# Side-chain recognition between a minibinder and FliW

The target was the flagellar assembly protein FliW from Microcella daejeonensis.

Target sequence: MTMTAPASTAPALPERVALRFTSPLLGLPGATAYDLVVVPDGVGLFSLESGGTRLFLVDPVHYVDDYRPRLTAEQRAAIGIDTDADALLLVVVAPDVDGPTANLLAPIVIAGDGRASQVLLDDQEMPVRAPLRPSVSG

Starting minibinder: MLTKEEKKILEGAKEFFKIFKNPKTKDAEEFIEYVLEEYLKKIKPENREEFKKEFKKEFEEYKKKFN

A model of the two together, with the target as the first chain:
Amino acid sequence: MTMTAPASTAPALPERVALRFTSPLLGLPGATAYDLVVVPDGVGLFSLESGGTRLFLVDPVHYVDDYRPRLTAEQRAAIGIDTDADALLLVVVAPDVDGPTANLLAPIVIAGDGRASQVLLDDQEMPVRAPLRPSVSG
Amino acid sequence: MLTKEEKKILEGAKEFFKIFKNPKTKDAEEFIEYVLEEYLKKIKPENREEFKKEFKKEFEEYKKKFN
């Protein structure tokens, strides 16, 4: 059964989903409850919102070639999933001097029940500021 | 007068326009305003109005490619 592919055009994801993070996001102490909001007409674009904080996330499949992160068993257990395919994986987008960049070192992984975690992929040689390249095949 | 560095920043910021399939929507315009506000922080205070005008001009030109 392959009905929930990350790059899917399937409309299964609600427009606004309440997330509960296992710990605060890197550099943003305090908040662990966020809303994940689909940005209409954006290509795999989401906002992550809590009170006065707003971040933008993208599905990296549309923007980054050959990004194949692997979760550890501990990282999967923290959000209650058995396999990496059970998580939605998104990356934080930042406005950089040379344009939008994505943090591929620390993706946000989201389980179907709304548990989420920002994980560090220390041993996979991931860049912190990867340029976004909109995919024509996306 | 934008500096050479600020002109380079403007060229980079324009890459955000490509995130939207249709940039003429209210949601796209709101996102692009957010992007502009973040980039203005990188611009000398005396050049911010010029940067804003050029960024908006570029976005209006980009939108002309769509129906």
């Amino acid at each position: 059964m392959t009905m929930t592919a990350p790059a899917s055009t399937a409309p299964a994801l609600p427009e606004r989903v309440a997330l509960r993070f296992t710990s605060p996001l890197l550099g943003l102490p305090g908040a662990t409850a966020y809303d994940l909001v689909v940005v209409p007409d954006g290509v795999g674009l989401f906002s992550l919102e809590s009170g006065g904080t707003r971040l933008f996330l993208v599905d990296p499949v549309h923007y980054v070639d050959d990004y194949r992160p692997r979760l550890t068993a501990e990282q999967r257990a923290a959000i209650g999933i058995d396999t990496d395919a059970d998580a939605l994986l998104l990356v934080v987008v930042a406005p950089d001097v040379d344009g939008p960049t994505a943090n591929l070192l620390a993706p946000i992984v989201i389980a179907g029940d709304g548990r989420a975690s920002q994980v560090l992929l220390d041993d996979q040689e991931m860049p912190v500021r990867a340029p976004l390249r909109p995919s024509v095949s996306g | 007068m934008l500096t050479k560095e600020e002109k380079k920043i403007l060229e980079g910021a324009k890459e955000f326009f490509k995130i939207f399939k249709n940039p003429k929507t209210k949601d796209a315009e709101e996102f692009i305003e957010y992007v502009l506000e973040e980039y203005l922080k990188k611009i000398k205070p005396e050049n911010r109005e010029e940067f804003k005008k050029e960024f908006k001009k570029e976005f209006e030109e980009y939108k002309k490619k769509f129906n």

All structures and outcomes here were computed, and none was checked by experiment.

## Step 1: F20→Y/Y39→F

F20→Y/Y39→F ranked far worse than the starting design, which served as the first template. Binder loop residue F20 had rested against target V39, D41, G42 and L45, while Y39 in helix 2 hydrogen-bonded to the backbone of target D96. No reliable pose emerged, but adding a hydroxyl at a largely nonpolar contact and removing a bonded one could both have been costly.

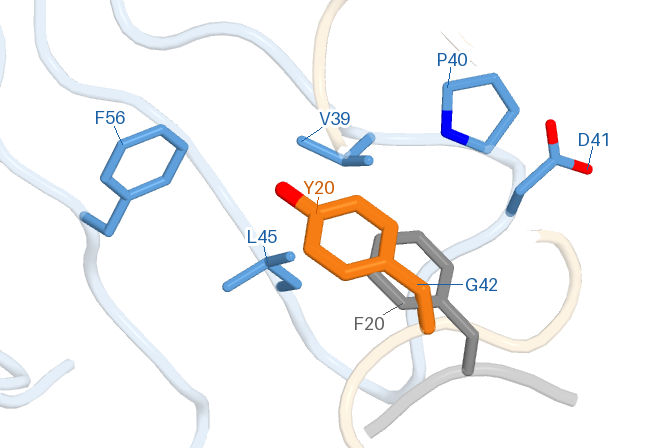
F20→Y near target V39, D41 and L45, with the old side chain gray, the new one orange and target residues blue. Dashes in these pictures mark polar contacts in a single prediction; only those that persist from model to model count as bonds in the text.

## Step 2: F31→M/K42→D

The helix 2 pair F31→M/K42→D was computed to be strongly unfavorable. M31 still touched target L45 and F56, but D42 could not replace the hydrogen bond that lysine had donated to the backbone of target P95. Farther away, binder K8 lost its salt bridge to target D98, and binder F20 left target V39 and D41.

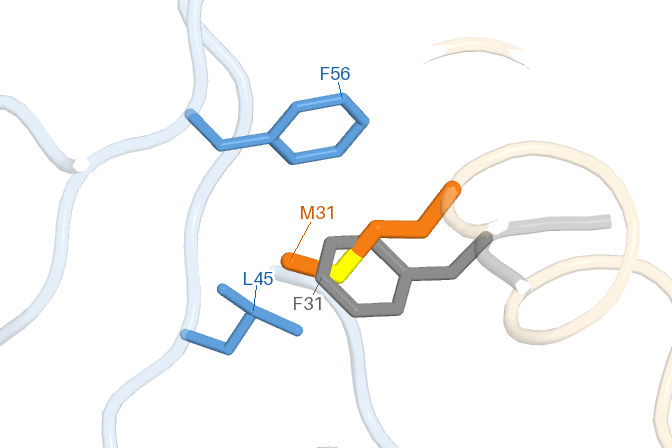
F31→M beside target L45 and F56.

## Step 3: G12→I/T25→D/Y34→F

G12→I/T25→D/Y34→F was predicted to impair binding severely, and the complex could not be modelled with confidence. G12 in helix 1 had only grazed the target's V97–P100 loop, where a branched isoleucine may have fitted poorly. The other mutations put an acid in the binder loop near target D41 and removed the hydroxyl from a ring lying on target F56.

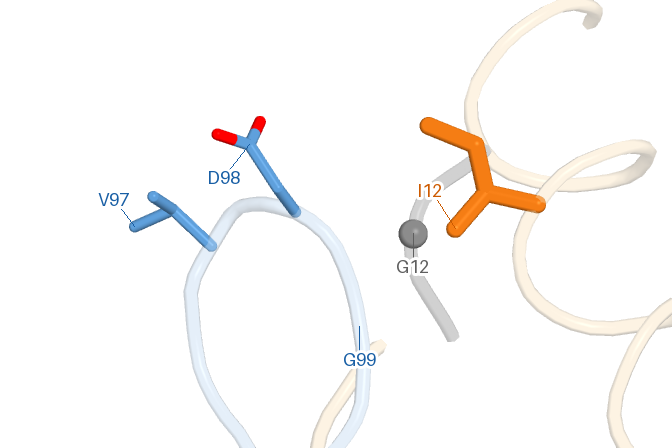
G12→I with target V97, D98 and G99.

## Step 4: E15→R/K21→L/E38→A

With E15→R/K21→L/E38→A, the design ranked far worse. These binder positions, in helix 1, the loop and helix 2, had touched target P100, V43 and P95, respectively. Each changed in both charge and shape, and without a dependable pose the cause remained open.

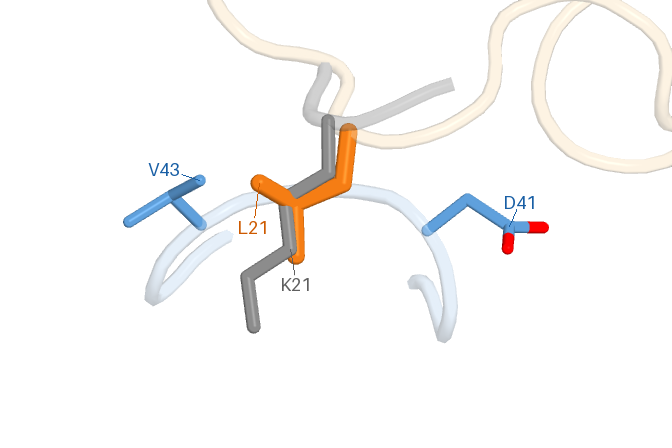
K21→L near target D41 and V43.

## Step 5: I19→E/K21→E/F31→Y

The computed effect of I19→E/K21→E/F31→Y was very unfavorable, leaving no credible pose. I19, at the end of helix 1, had nestled against target L45 and Y63, where burying a carboxylate would probably be expensive. E21 may also have repelled target D41, while Y31 brought a hydroxyl to a nonpolar contact.

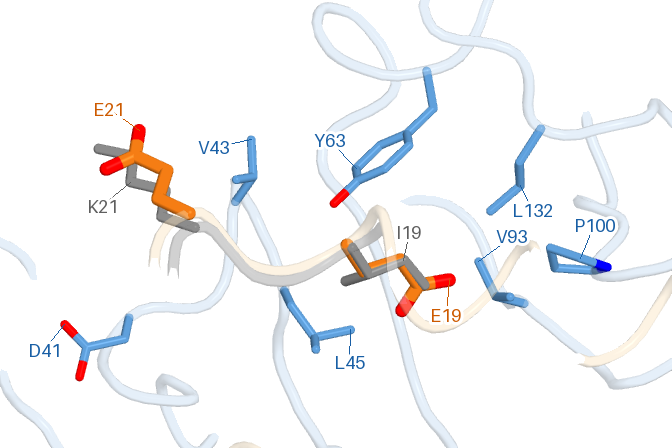
I19→E/K21→E among target D41, V43, L45 and Y63.

## Step 6: K8→R/G12→Q/I19→L

K8→R/G12→Q/I19→L, all in helix 1, was predicted to improve binding and became the template. R8 preserved the salt bridge to target D98, and Q12 now leaned against that aspartate. L19 kept its contacts with target L45 and Y63 and its backbone hydrogen bond to target V43. Binder I9 gained target V97, although binder K21 lost V43. Fuller coverage of the target loop around D98 plausibly helped, but no mutation was tested alone.

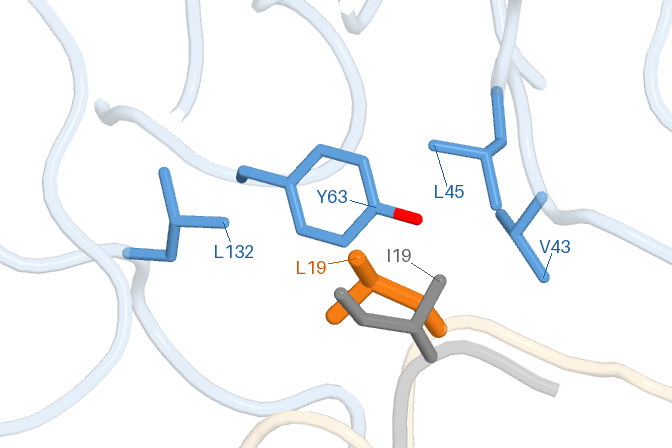
I19→L with target V43, L45, Y63 and L132.

## Step 7: F16→N/L19→E

F16→N/L19→E ranked far below the new template. In helix 1, F16 had covered target V93, P95 and P100, close to where L19 met target L45 and Y63. The variant could not be placed reliably, probably because an amide and a carboxylate were poor partners for this hydrophobic surface.

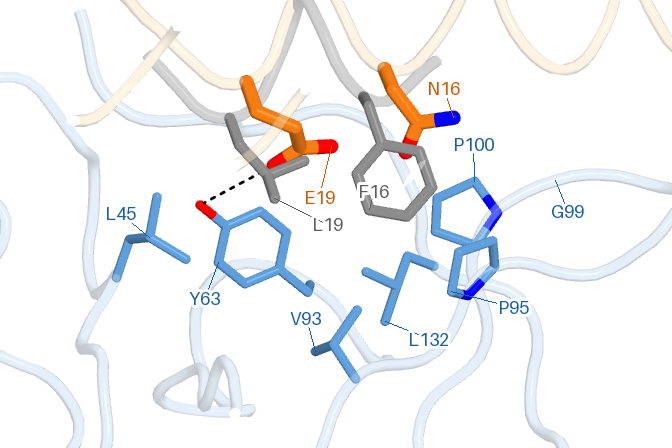
F16→N/L19→E near target L45, Y63, V93, P95 and P100.

## Step 8: T25→D/F31→L

T25→D/F31→L was computed to be unfavorable. In the binder loop, D25 made a backbone hydrogen bond to target D41 but brought like charges together. L31 retained target F56 while trading L45 for V39 and R54, and binder D27 lost target P40. Repulsion or the missing ring may have outweighed new contacts, including those of binder F16 with target F56 and A94.

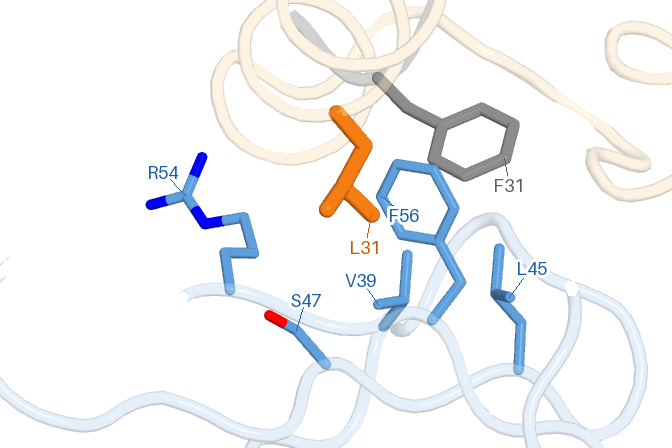
F31→L among target V39, L45, R54 and F56.

## Step 9: L19→F/K42→R

L19→F/K42→R ranked better, and both mutations were carried into the template. F19 kept the backbone bond to target V43 and the contact with Y63. It gave up target L45 but reached V58, V93, P100, L132 and P134, suggesting that the ring filled a hydrophobic pocket more completely than leucine. In helix 2, where K42 had rested on target D96, R42 hydrogen-bonded to the backbone of target P95, so it may have shared in the gain.

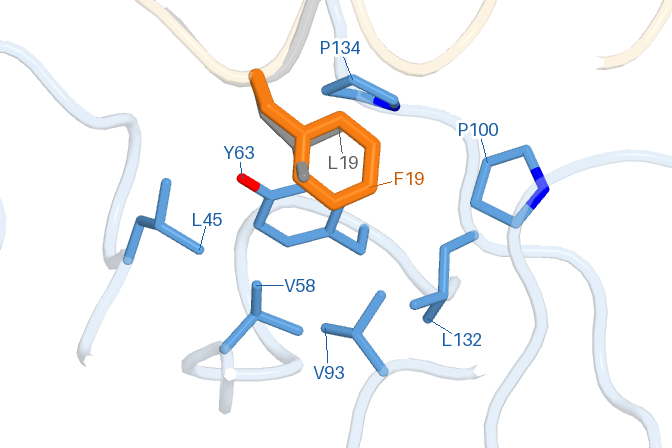
L19→F amid target V58, Y63, V93, P100, L132 and P134.

## Step 10: I9→V/E15→N/T25→E

A large loss of binding was predicted for I9→V/E15→N/T25→E, which gave no trustworthy pose. In helix 1, I9 had touched target V97, and E15 had lain against target P100 and R133. Shorter side chains may have fallen short of these partners, while E25 added negative charge near target D41.

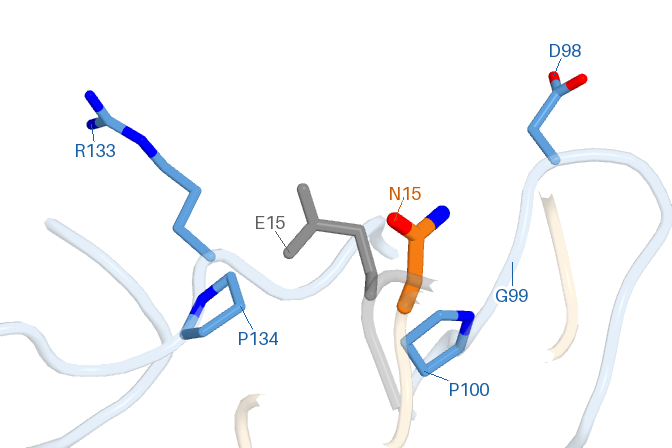
E15→N beside target P100, R133 and P134.

## Step 11: E15→P/F19→V/D27→N

E15→P/F19→V/D27→N ranked far worse. V19 held the backbone bond to target V43, but of the pocket residues it reached only Y63. P15 kept target P100, lost R133 and may have strained helix 1, since proline lacks the amide hydrogen used in helical bonding. N27 stayed against target P40.

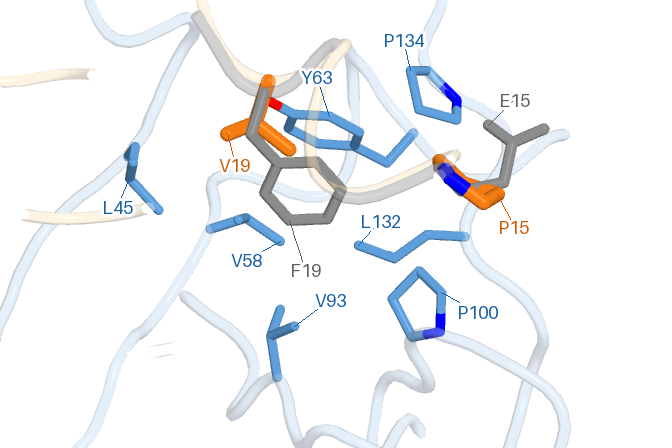
E15→P/F19→V with target Y63, V93, P100 and L132.

## Step 12: I9→Y/K18→L

The helix 1 mutations I9→Y/K18→L were predicted to impair binding. Both positions kept their respective target partners, V97 and P134. Binder Q12 gained a hydrogen bond to the backbone of target G99, whereas binder E15 and F20 lost target R133 and D41, respectively. These mixed changes did not clearly explain the result.

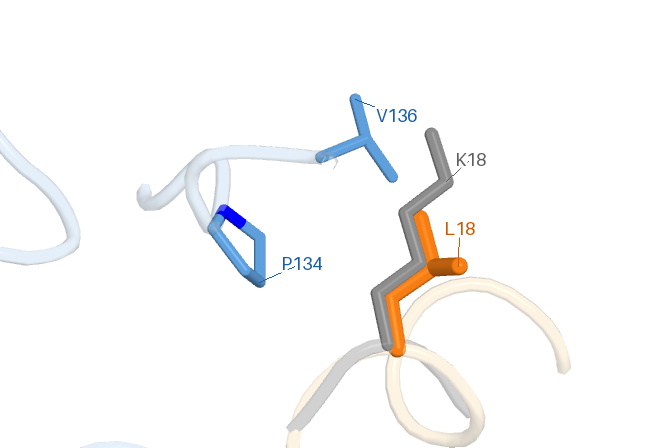
K18→L near target P134 and V136.

## Step 13: Q12→V/F16→N

Q12→V/F16→N was computed to be highly unfavorable. V12 stayed on target D98 and added G99, but N16 kept only target P100, abandoning V93 and P95. Neighboring binder F19 also lost target V93, and binder I9 lost target V97. The ring at position 16 may therefore have helped seat much of helix 1, although its effect was not isolated.

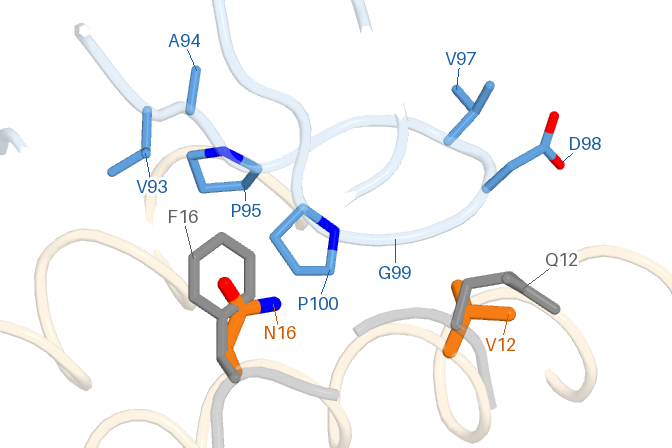
Q12→V/F16→N along target V93, P95, D98, G99 and P100.

## Step 14: K21→L/F31→Y

The design carrying K21→L/F31→Y ranked far worse. L21 kept the backbone bond to target D41 while shifting its packing to V43, and binder F20 lost its contact with D41. Y31 still met target L45 and F56. Such modest changes hardly accounted for the drop, though burial of the new hydroxyl was one possible cost.

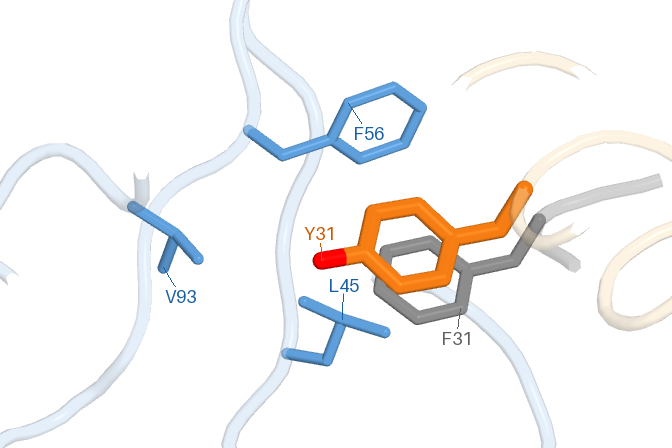
F31→Y beside target L45, F56 and V93.

## Step 15: F16→I/F19→Y/F31→R

F16→I/F19→Y/F31→R was predicted to weaken binding greatly, and no convincing complex was obtained. All three binder phenylalanines had occupied hydrophobic sites. Isoleucine offered less surface to target P95 and P100, tyrosine may have crowded the pocket by target Y63, and arginine brought charge to a position facing target L45 and F56.

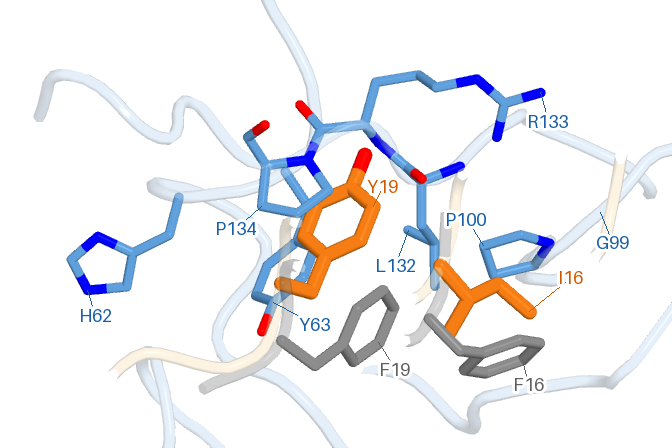
F16→I/F19→Y laid onto the template's pose, near target H62, Y63, P100 and L132.

## Step 16: R8→M/Q12→L/K21→Y

For R8→M/Q12→L/K21→Y, the computed outcome was strongly unfavorable and the pose uncertain. Binder R8 had formed a salt bridge with target D98 and a hydrogen bond to the backbone of target V97, neither of which methionine's side chain could supply. L12 and Y21 also placed more hydrophobic groups at positions facing the target acids D98 and D41.

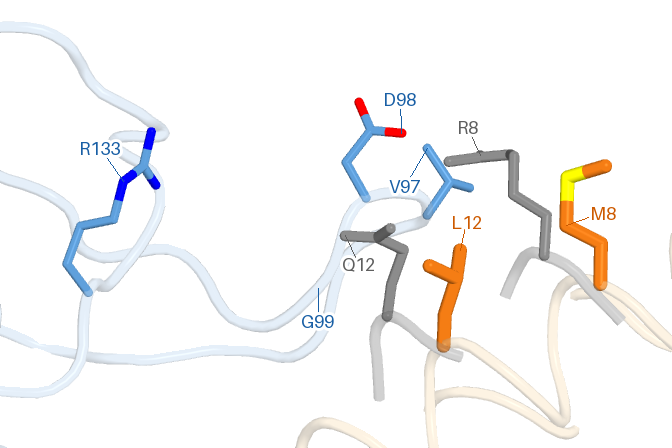
R8→M/Q12→L with target V97, D98, G99 and R133.

## Step 17: Q12→E/F20→R

Q12→E/F20→R ranked far below the template. New salt bridges joined binder E12 to target R133 and binder R20 to target D41. However, R20 lacked the former ring's contacts with target G42 and L45, and binder D27 left target P40. Salt bridges carry a desolvation cost, and these apparently could not repay the lost packing; E12 also sat against the acidic target D98.

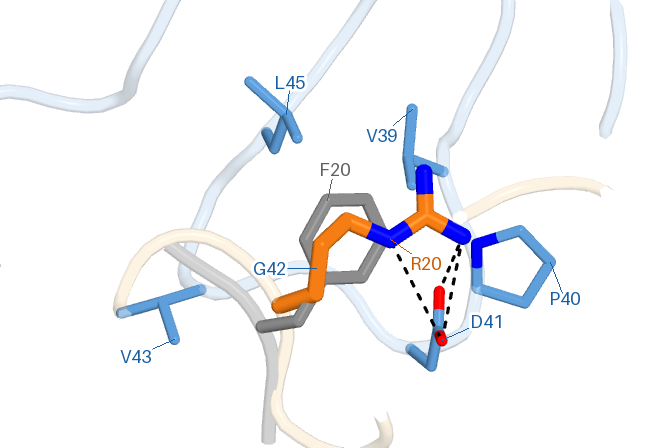
F20→R among target V39, D41, G42 and L45.

## Step 18: K21→Y/N22→V

The binder loop mutations K21→Y/N22→V were predicted to impair binding sharply. Both original residues had touched target D41, with K21 also bonding to it backbone to backbone. An aromatic ring and a branched nonpolar side chain may have disturbed this polar junction, but the pose was too uncertain to tell.

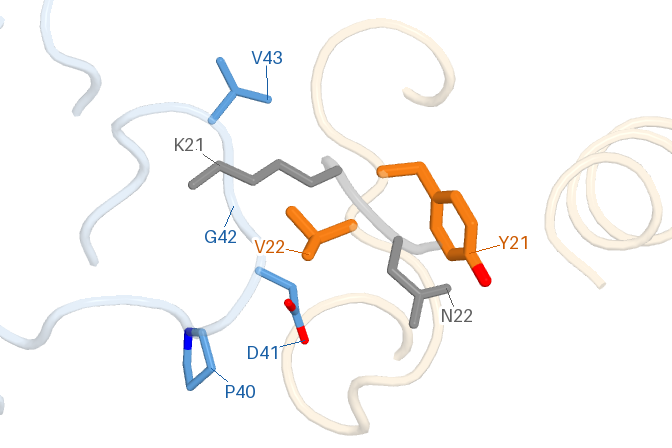
K21→Y/N22→V laid onto the template's pose, beside target P40, D41, G42 and V43.

## Step 19: Q12→N/F19→L

Q12→N/F19→L ranked worse. N12 stayed on target D98 and added a hydrogen bond to the backbone of target V97. L19 regained target L45 and kept Y63 and L132, but lost V58, V93, P100 and P134. As in step 9, the comparison suggested that this pocket suited phenylalanine better than leucine.

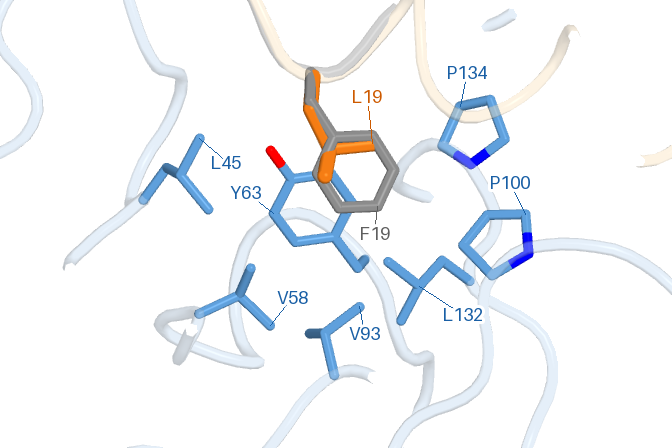
F19→L amid target L45, V58, Y63, V93 and L132.

## The resulting design

The best design was the template from step 9, which differed from the start by K8→R/G12→Q/I19→F/K42→R. It ranked far better than the starting minibinder, and its interface was predicted with confidence.

Final sequence: MLTKEEKRILEQAKEFFKFFKNPKTKDAEEFIEYVLEEYLKRIKPENREEFKKEFKKEFEEYKKKFN

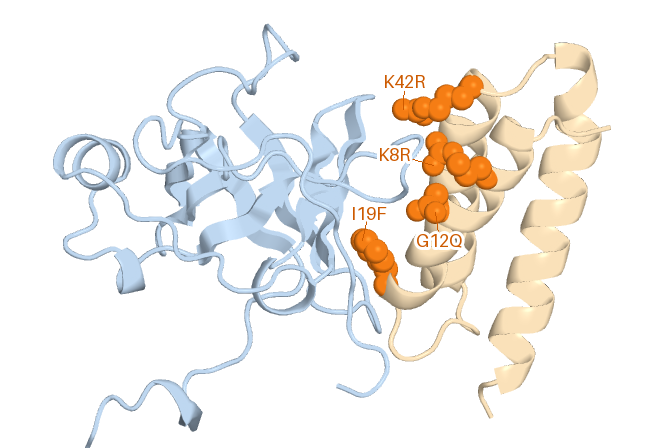
The final complex, with the target pale blue, the binder pale orange and side chains that differ from the start as orange spheres.

## What the predictions favored against FliW

The predictions favored an aromatic center on the binder: F16 on target V93, P95 and P100; F19 in the pocket around target V58, Y63 and L132; F20 over target V39, G42 and L45; and F31 on target L45 and F56. Every variant that replaced one of these phenylalanines ranked lower, even with tyrosine, although each carried other mutations too.

Around that center, the preferred side chains were long and polar. Binder R8 and Q12 engaged target D98, while binder Y39 and R42 hydrogen-bonded to the target backbone at D96 and P95. The binder's own backbone, at positions 19 and 21, paired with target V43 and D41.

The choices to avoid, by these predictions, were small, polar or charged residues at the aromatic positions, acids near target D41 or D98, and hydrophobic replacements at binder positions 12 and 21. An added salt bridge or hydrogen bond did not rescue designs that had given up aromatic packing.